Single-residue changes in a nanobody against a methyltransferase

The target was an S-adenosyl-L-methionine-dependent methyltransferase.

Target sequence: MNVTNEINKILNIKDSYQAPQKIMDILCGDRDKRDEVFKQFLELFKYDVTFDWFHEYFQDEHADRKKKKQDFTPQSISKLLSSMVSDEDGTYYEPAAGTGGILIQKWNDDRMKHSPFEYMPSFYFYAAEELSDRTIPFLLFNMLIRGMNGLVVQCDVLTREAYGAWFIQNDDNDHFHFSSLNKLPPNEMIERELNVTFVEDNYLDIMQTTEWPEWLGDVNECIPS

Starting nanobody, numbered sequentially along the chain: QVQLQESGGGLVQPGGSLRLSCAASGFLLISYIMSWVRQAPGEGREWVSGIPFFVSRTDYADSVKGRFTIARDNVKNTLYLLMDSLKSDDTAVYYCAKGPRNSKSLRGAEYDSWGQGTQVTVSS

Modelled complex:
Amino acid sequence: MNVTNEINKILNIKDSYQAPQKIMDILCGDRDKRDEVFKQFLELFKYDVTFDWFHEYFQDEHADRKKKKQDFTPQSISKLLSSMVSDEDGTYYEPAAGTGGILIQKWNDDRMKHSPFEYMPSFYFYAAEELSDRTIPFLLFNMLIRGMNGLVVQCDVLTREAYGAWFIQNDDNDHFHFSSLNKLPPNEMIERELNVTFVEDNYLDIMQTTEWPEWLGDVNECIPS
Amino acid sequence: QVQLQESGGGLVQPGGSLRLSCAASGFLLISYIMSWVRQAPGEGREWVSGIPFFVSRTDYADSVKGRFTIARDNVKNTLYLLMDSLKSDDTAVYYCAKGPRNSKSLRGAEYDSWGQGTQVTVSS
């Protein structure tokens, strides 16, 4: 079975080059249709959520090299994000996360520390930074389908120039449910908390949560439905 | 400007319940350690309950464990303390407190911002 062909079929695309934009469109579109795509992926991979399904599908030849270089010299890290480096308190931070392969392994280890009756998604929070606009859709997909709570920032880890940021929330706090995708506004409070400067933000202002946080400021008047 | 404003205190009979609220402005409440601290007349401050940043691994003083619940509402940027089975010993002014950036200990945190407090009186 050619996994690339099966993924392309689910996404309704001819070439994996089209996948980043198509995935982003699906994630930001109708939530019921998004969730149908998620269920097709779960069926394709036999509900094995323990690994990154996109690793071979989307080969960013520089993803692992980029992480390795940034791990050696992380010089500009948010004070907020740096407080998540110690994972003893249930938080986790990964610069240059790529499609989320290592983040998925950490998430799986965290949930396996508990019995199925004890585990709640709210015990853990996963923060990730990634520069590539071609990689961000896969990272978001991987976190949403697994029901994570998290924060994703599209930024250059060293210059702190940012292109988008998202808050990911398991609204029902139920590990069998998919997360909501919520676009953070490129305002001064968010820039201060993340230690970034938004140089552009061309992403849709999307709010999938049933609870819009007032502290995010004057985000689009859209109310999740 | 960081501001914390408590509400929900009042007079209640033993065995009763109250819900305290702490509205936060000027900062992302979810991104800091938050606690409830109380002070009874003539006594020092007593840490009651805390919630870490981003996650729900809450902790409680032994004197309130099983009776009180701390919760965070990220939409309203508001911290709550749900108090059940109230006793006369719970009579105090209750304060909402914000930890500094990078504090990791709920019980040993030095809190850098405080609300004005709300009075809880449990009278028999």

All structures and outcomes here were predicted, and none was measured.

Round 1 made the binder change Val55Gly in CDR2, where valine had rested against target Gly90, Phe123 and Tyr124. Predicted binding was judged worse, and the starting design remained the running best. The variant could not be placed reliably, perhaps because glycine left no side chain to cover the aromatic pair.

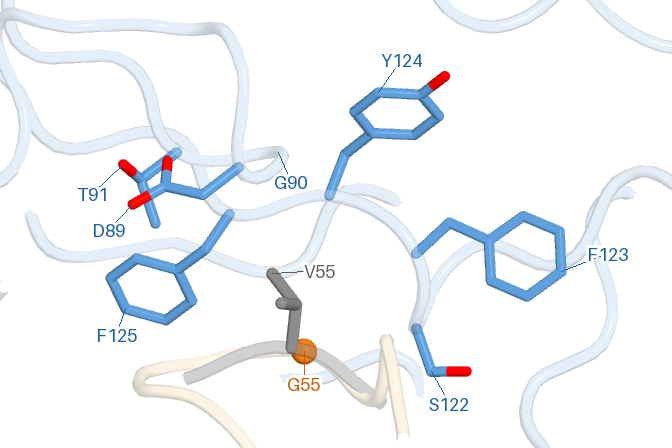
Val55Gly overlaid on the earlier pose, with the old residue gray, the new one orange and target residues, including Gly90, Phe123 and Tyr124, blue. Throughout, dashed lines are the polar contacts of just the one model drawn; a bond that most other predictions lack is treated as absent in the text.

Round 2 tried Arg57Ser in CDR2. The arginine had grazed target Glu88, Asp89, Gly90, Phe123 and Tyr124. Following the change, the modelled complex was less stable. No dependable pose emerged, but a positive charge near two acidic residues had plausibly helped.

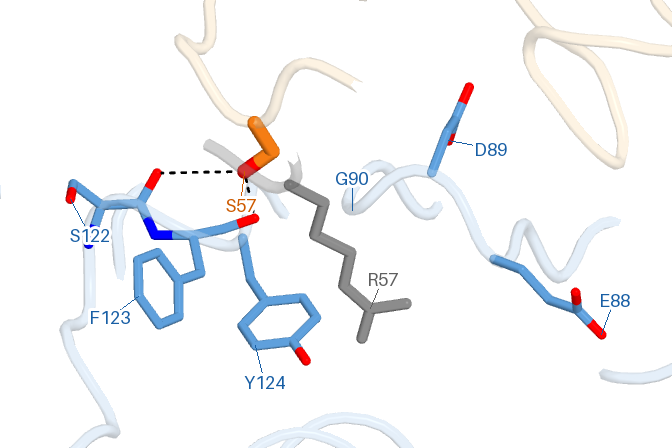
Arg57Ser beside target Glu88, Asp89 and Tyr124.

Round 3 introduced Phe53Pro in CDR2, replacing a ring that only brushed target Ser83, Asp89 and Thr91. The change was predicted to make the nanobody bind far better, and it was kept. Proline made no lasting contact with the target, so the benefit may have come from restraining the loop or removing a bulky group from polar surroundings.

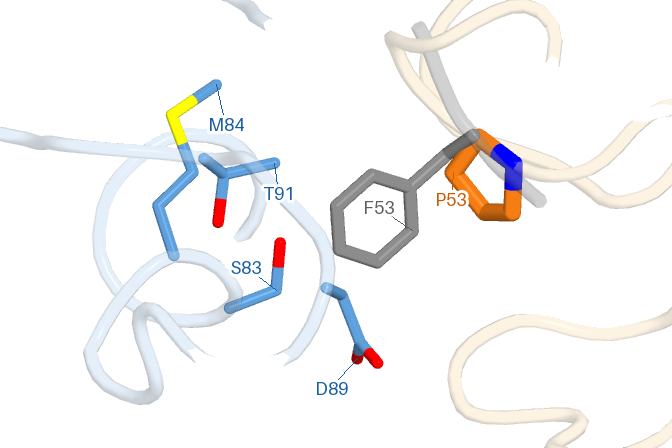
Phe53Pro near target Ser83, Asp89 and Thr91.

Round 4 made Ile30Phe in CDR1, where isoleucine had lain against target Phe125 and Phe167. Computationally, the variant bound more favorably than the running best and took its place. Phenylalanine retained both partners and also reached target Leu80, suggesting that it filled this hydrophobic patch more completely. Elsewhere, the backbone of binder Leu28 gained a hydrogen bond to target Glu193 and the framework added packing, while binder Arg101 left target Lys79.

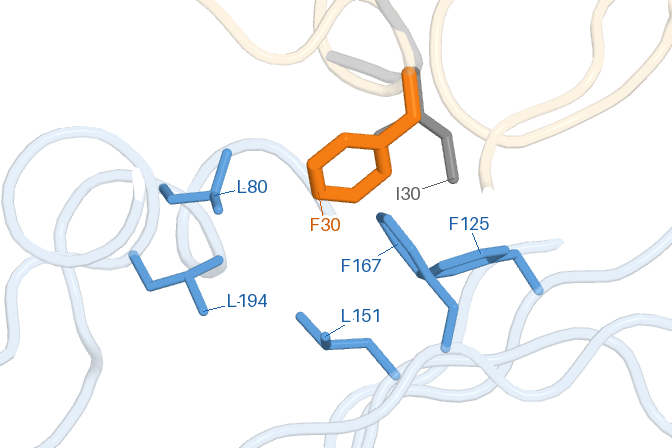
Ile30Phe among target Leu80, Phe125 and Phe167.

Round 5 tested Phe54Tyr in CDR2, adding a hydroxyl to a ring seated on target Met84, Thr91 and Phe125. Its predicted affinity came out far behind the running best. Tyrosine kept those partners and added target Leu80, but the pose shifted, and the contacts lost included that of binder Leu28 with target Ile190. A hydroxyl is costly to bury without a partner, and this largely nonpolar site probably accommodated it poorly.

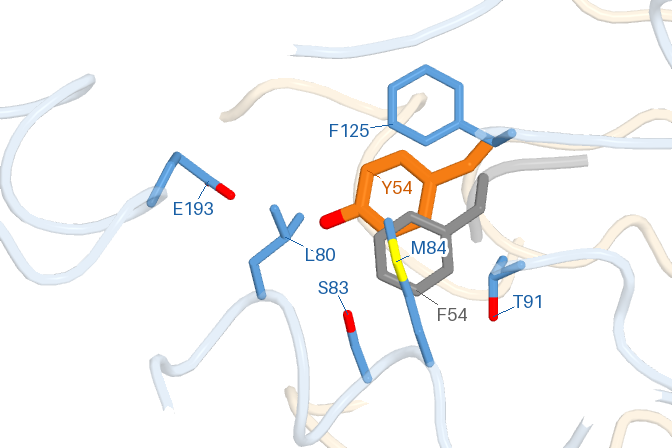
Phe54Tyr among target Leu80, Met84, Thr91 and Phe125.

Round 6 made Lys104Ser in CDR3, at a residue with no persistent target contact. With this change, much looser binding was predicted. Serine also stayed clear of the target, although binder Leu28 lost its backbone hydrogen bond to target Glu193. The local contacts did not explain so large an effect.

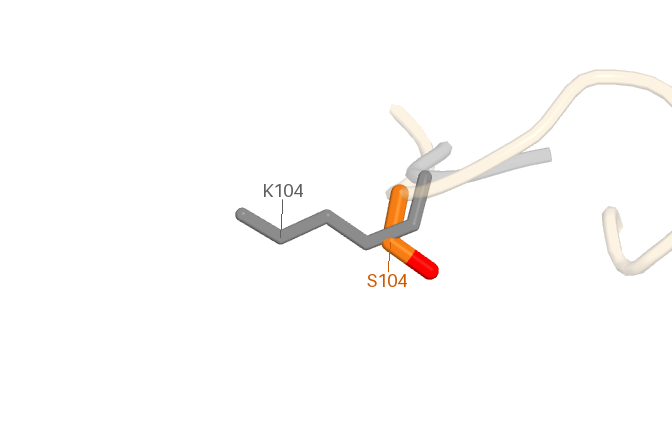
Lys104Ser, with no target residue near enough to be drawn.

Round 7 tried Arg101Leu in CDR3, where arginine had formed a salt bridge with target Glu193. Against the running best, computed binding was judged far worse. The variant had no trustworthy pose. Leucine cannot pair with a carboxylate, which was a likely source of the loss.

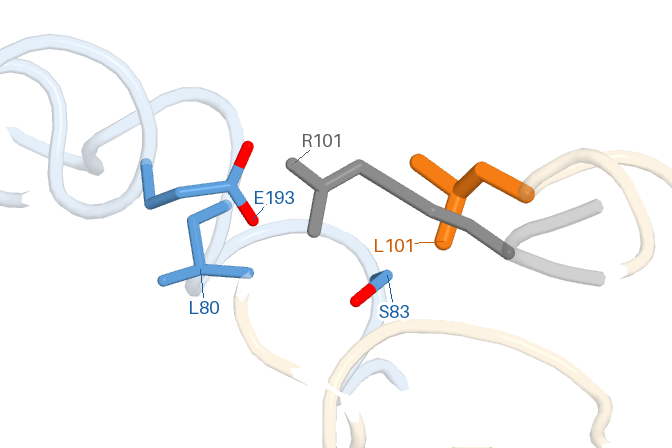
Arg101Leu overlaid on the earlier pose, near target Leu80, Ser83 and Glu193.

Round 8 introduced Ser56Lys in CDR2. The serine had shared a backbone-to-backbone hydrogen bond with target Ser122. The resulting complex was predicted to be much less stable. Lysine preserved that bond and leaned on the same residue, while binder Leu28 lost its hydrogen bond to target Glu193. A long, charged side chain may have suited this close approach poorly, though the contacts gave no clear cause.

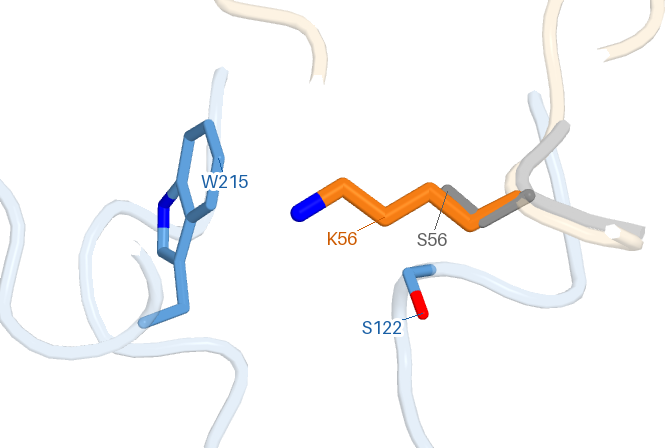
Ser56Lys with target Ser122 and Trp215.

Round 9 made Leu28Thr in CDR1. Besides its backbone bond, the leucine had nestled against target Met189, Ile190 and Glu193. The change was expected to make the nanobody bind far worse. No reliable placement was found, and the shorter, more polar threonine presumably could not cover this helical surface.

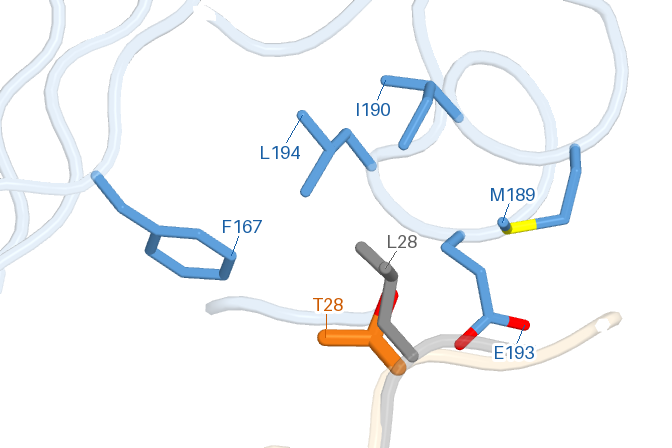
Leu28Thr overlaid on the earlier pose, near target Met189, Ile190 and Glu193.

Round 10 tested Pro52Lys in CDR2, where proline had made no sustained target contact. In the calculations, the variant bound more favorably and became the running best. Lysine just reached target Asp89, so attraction between opposite charges may have contributed, as may altered loop geometry. In the framework, binder Gly8 and Leu11 gained backbone hydrogen bonds with target Asn220 and Ile223, while some packing against target Trp212 and Leu216 disappeared.

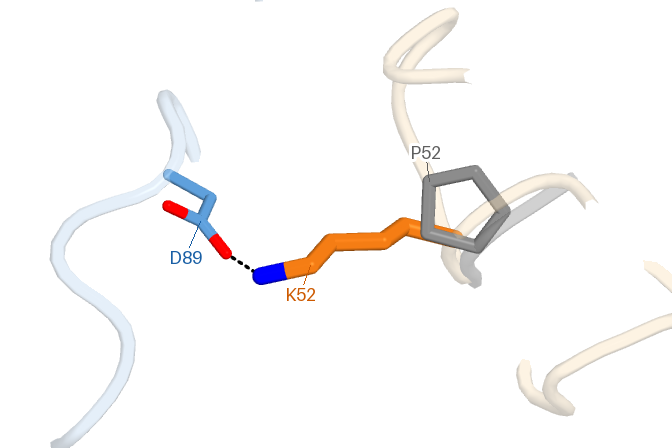
Pro52Lys beside target Asp89.

Round 11 applied Leu28Thr to the new running best, in which leucine still met target Met189, Ile190 and Glu193. Predicted affinity came out far behind. Again the pose was uncertain, suggesting that the need for leucine had survived the change in CDR2.

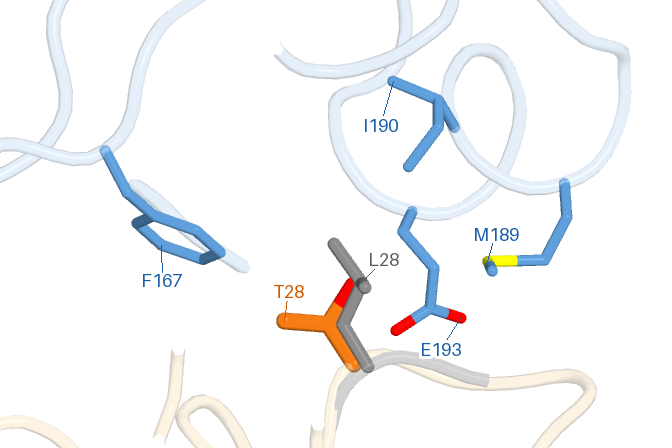
Leu28Thr overlaid on the earlier pose, with target Phe167, Met189, Ile190 and Glu193.

Round 12 made Arg57Thr. By then the arginine lay against target Asp89 and formed a salt bridge with it. The prediction was for much looser binding. Threonine held no steady contact, the pose moved, and binder Gly8 and Leu11 lost their hydrogen bonds to the target. Together with the serine variant, this implied that a short hydroxyl side chain could not replace the reach and charge of arginine.

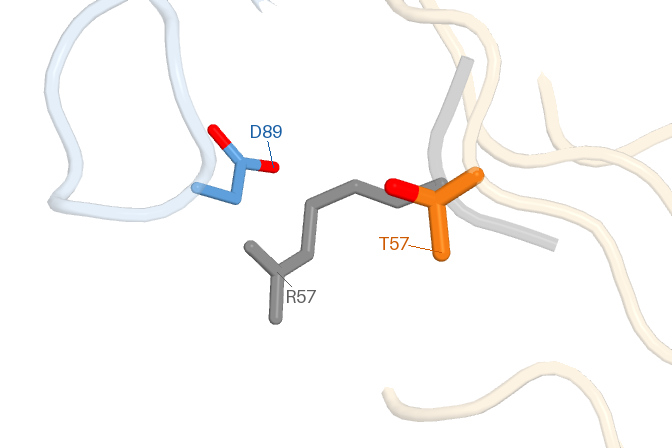
Arg57Thr beside target Asp89.

Round 13 tried Leu28Ile, substituting an isomer for the leucine on target Met189, Ile190 and Glu193. Modelled binding was judged far worse than that of the running best. In a shifted pose, isoleucine kept the contacts with target Glu193 and touched target Trp215, but left the other two partners. Isoleucine and threonine both branch next to the backbone, so shape appeared to matter here beyond hydrophobicity alone.

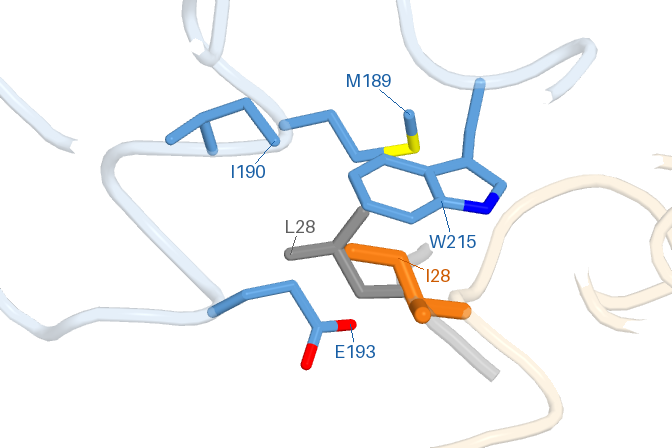
Leu28Ile with target Met189, Ile190, Glu193 and Trp215.

Round 14 introduced Phe30Arg at the ring lying on target Leu80, Phe125 and Phe167. Afterward, the computed complex was far less stable. It yielded no convincing pose, probably because this nonpolar patch offered nothing to compensate a buried charge.

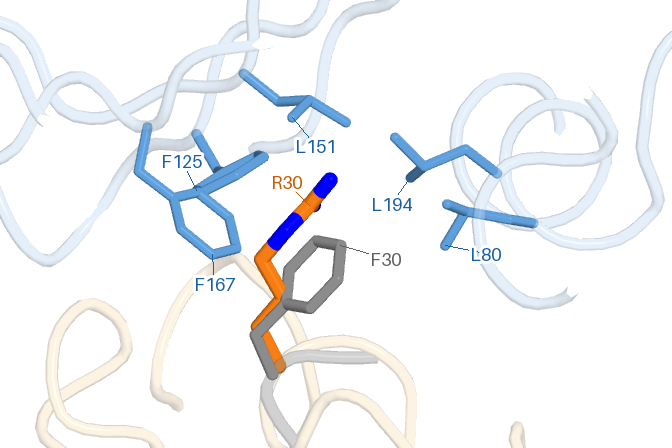
Phe30Arg overlaid on the earlier pose, among target Leu80, Phe125 and Phe167.

Round 15 made Val55Lys, where valine still sat against target Gly90, Phe123 and Tyr124. The change was predicted to make the nanobody bind far worse. Its position on the target was unresolved. Despite acidic residues nearby, lysine was probably too long and polar for this niche.

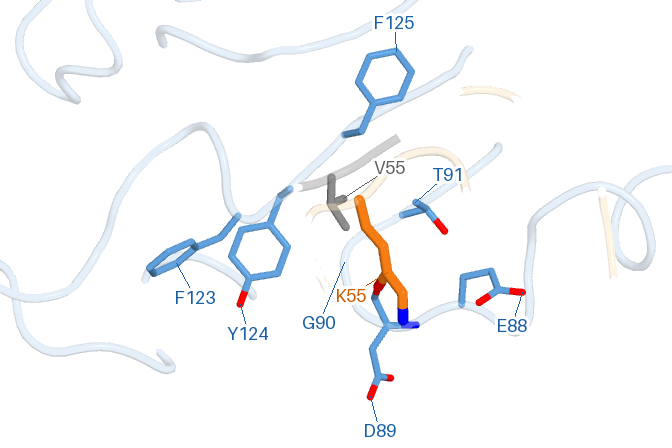
Val55Lys near target Asp89, Gly90, Phe123 and Tyr124.

Round 16 tested Val55Ser at the same valine, with the same three partners. Computationally, the variant bound much less favorably than the running best. It too lacked a reliable pose. Glycine, lysine and serine together suggested a need for compact hydrophobic bulk.

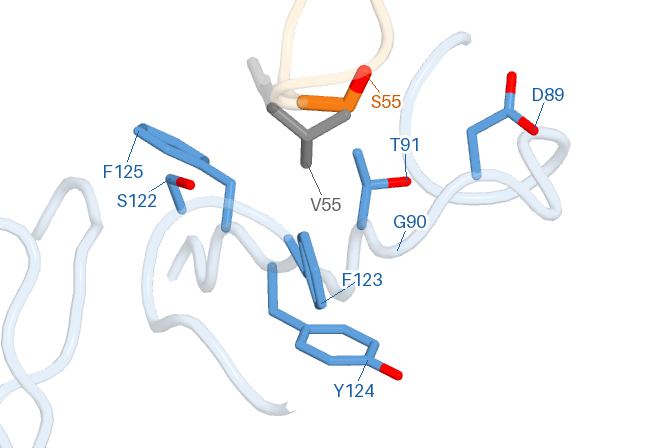
Val55Ser overlaid on the earlier pose, near target Gly90, Phe123 and Tyr124.

The best design of the series carried Ile30Phe/Pro52Lys/Phe53Pro and was predicted to bind far better than the start.

Its sequence: QVQLQESGGGLVQPGGSLRLSCAASGFLLFSYIMSWVRQAPGEGREWVSGIKPFVSRTDYADSVKGRFTIARDNVKNTLYLLMDSLKSDDTAVYYCAKGPRNSKSLRGAEYDSWGQGTQVTVSS

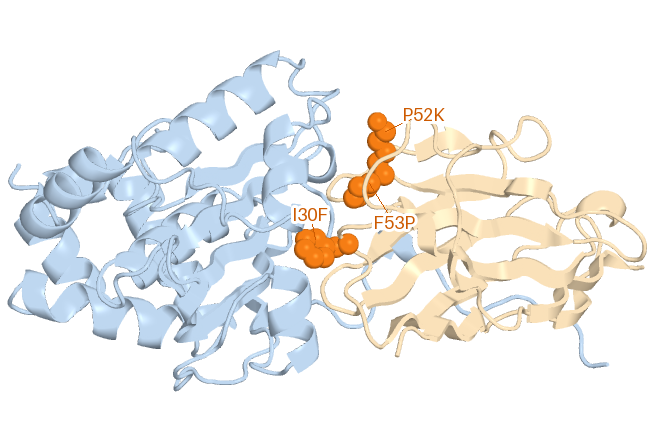
The whole final complex, with the target pale blue, the binder pale orange and the Ile30Phe/Pro52Lys/Phe53Pro side chains as orange spheres.

The predictions favored a binder with closely fitted hydrophobic side chains: leucine at position 28 against target Met189 and Ile190, phenylalanines at 30 and 54 around target Leu80 and Phe125, and valine at 55 against target Phe123 and Tyr124. Positive charge was favored at binder positions 52 and 57, near target Asp89. Arginine was also preferred at binder position 101, although in the final model it rested on target Leu80 without its earlier salt bridge. Binder Pro53 and Lys104 were favored without steady contacts, as was the small Ser56 at a backbone pairing. The framework also met the target broadly, including Gln169 and the stretch from Met207 to Ile223, but no change tested those framework positions.

The predictions argued against polar or charged groups at the hydrophobic positions, even a single hydroxyl on binder Phe54. They also disfavored branching next to the backbone at binder position 28, glycine at 55, lysine at 56, and the neutral replacements tried at 57, 101 and 104.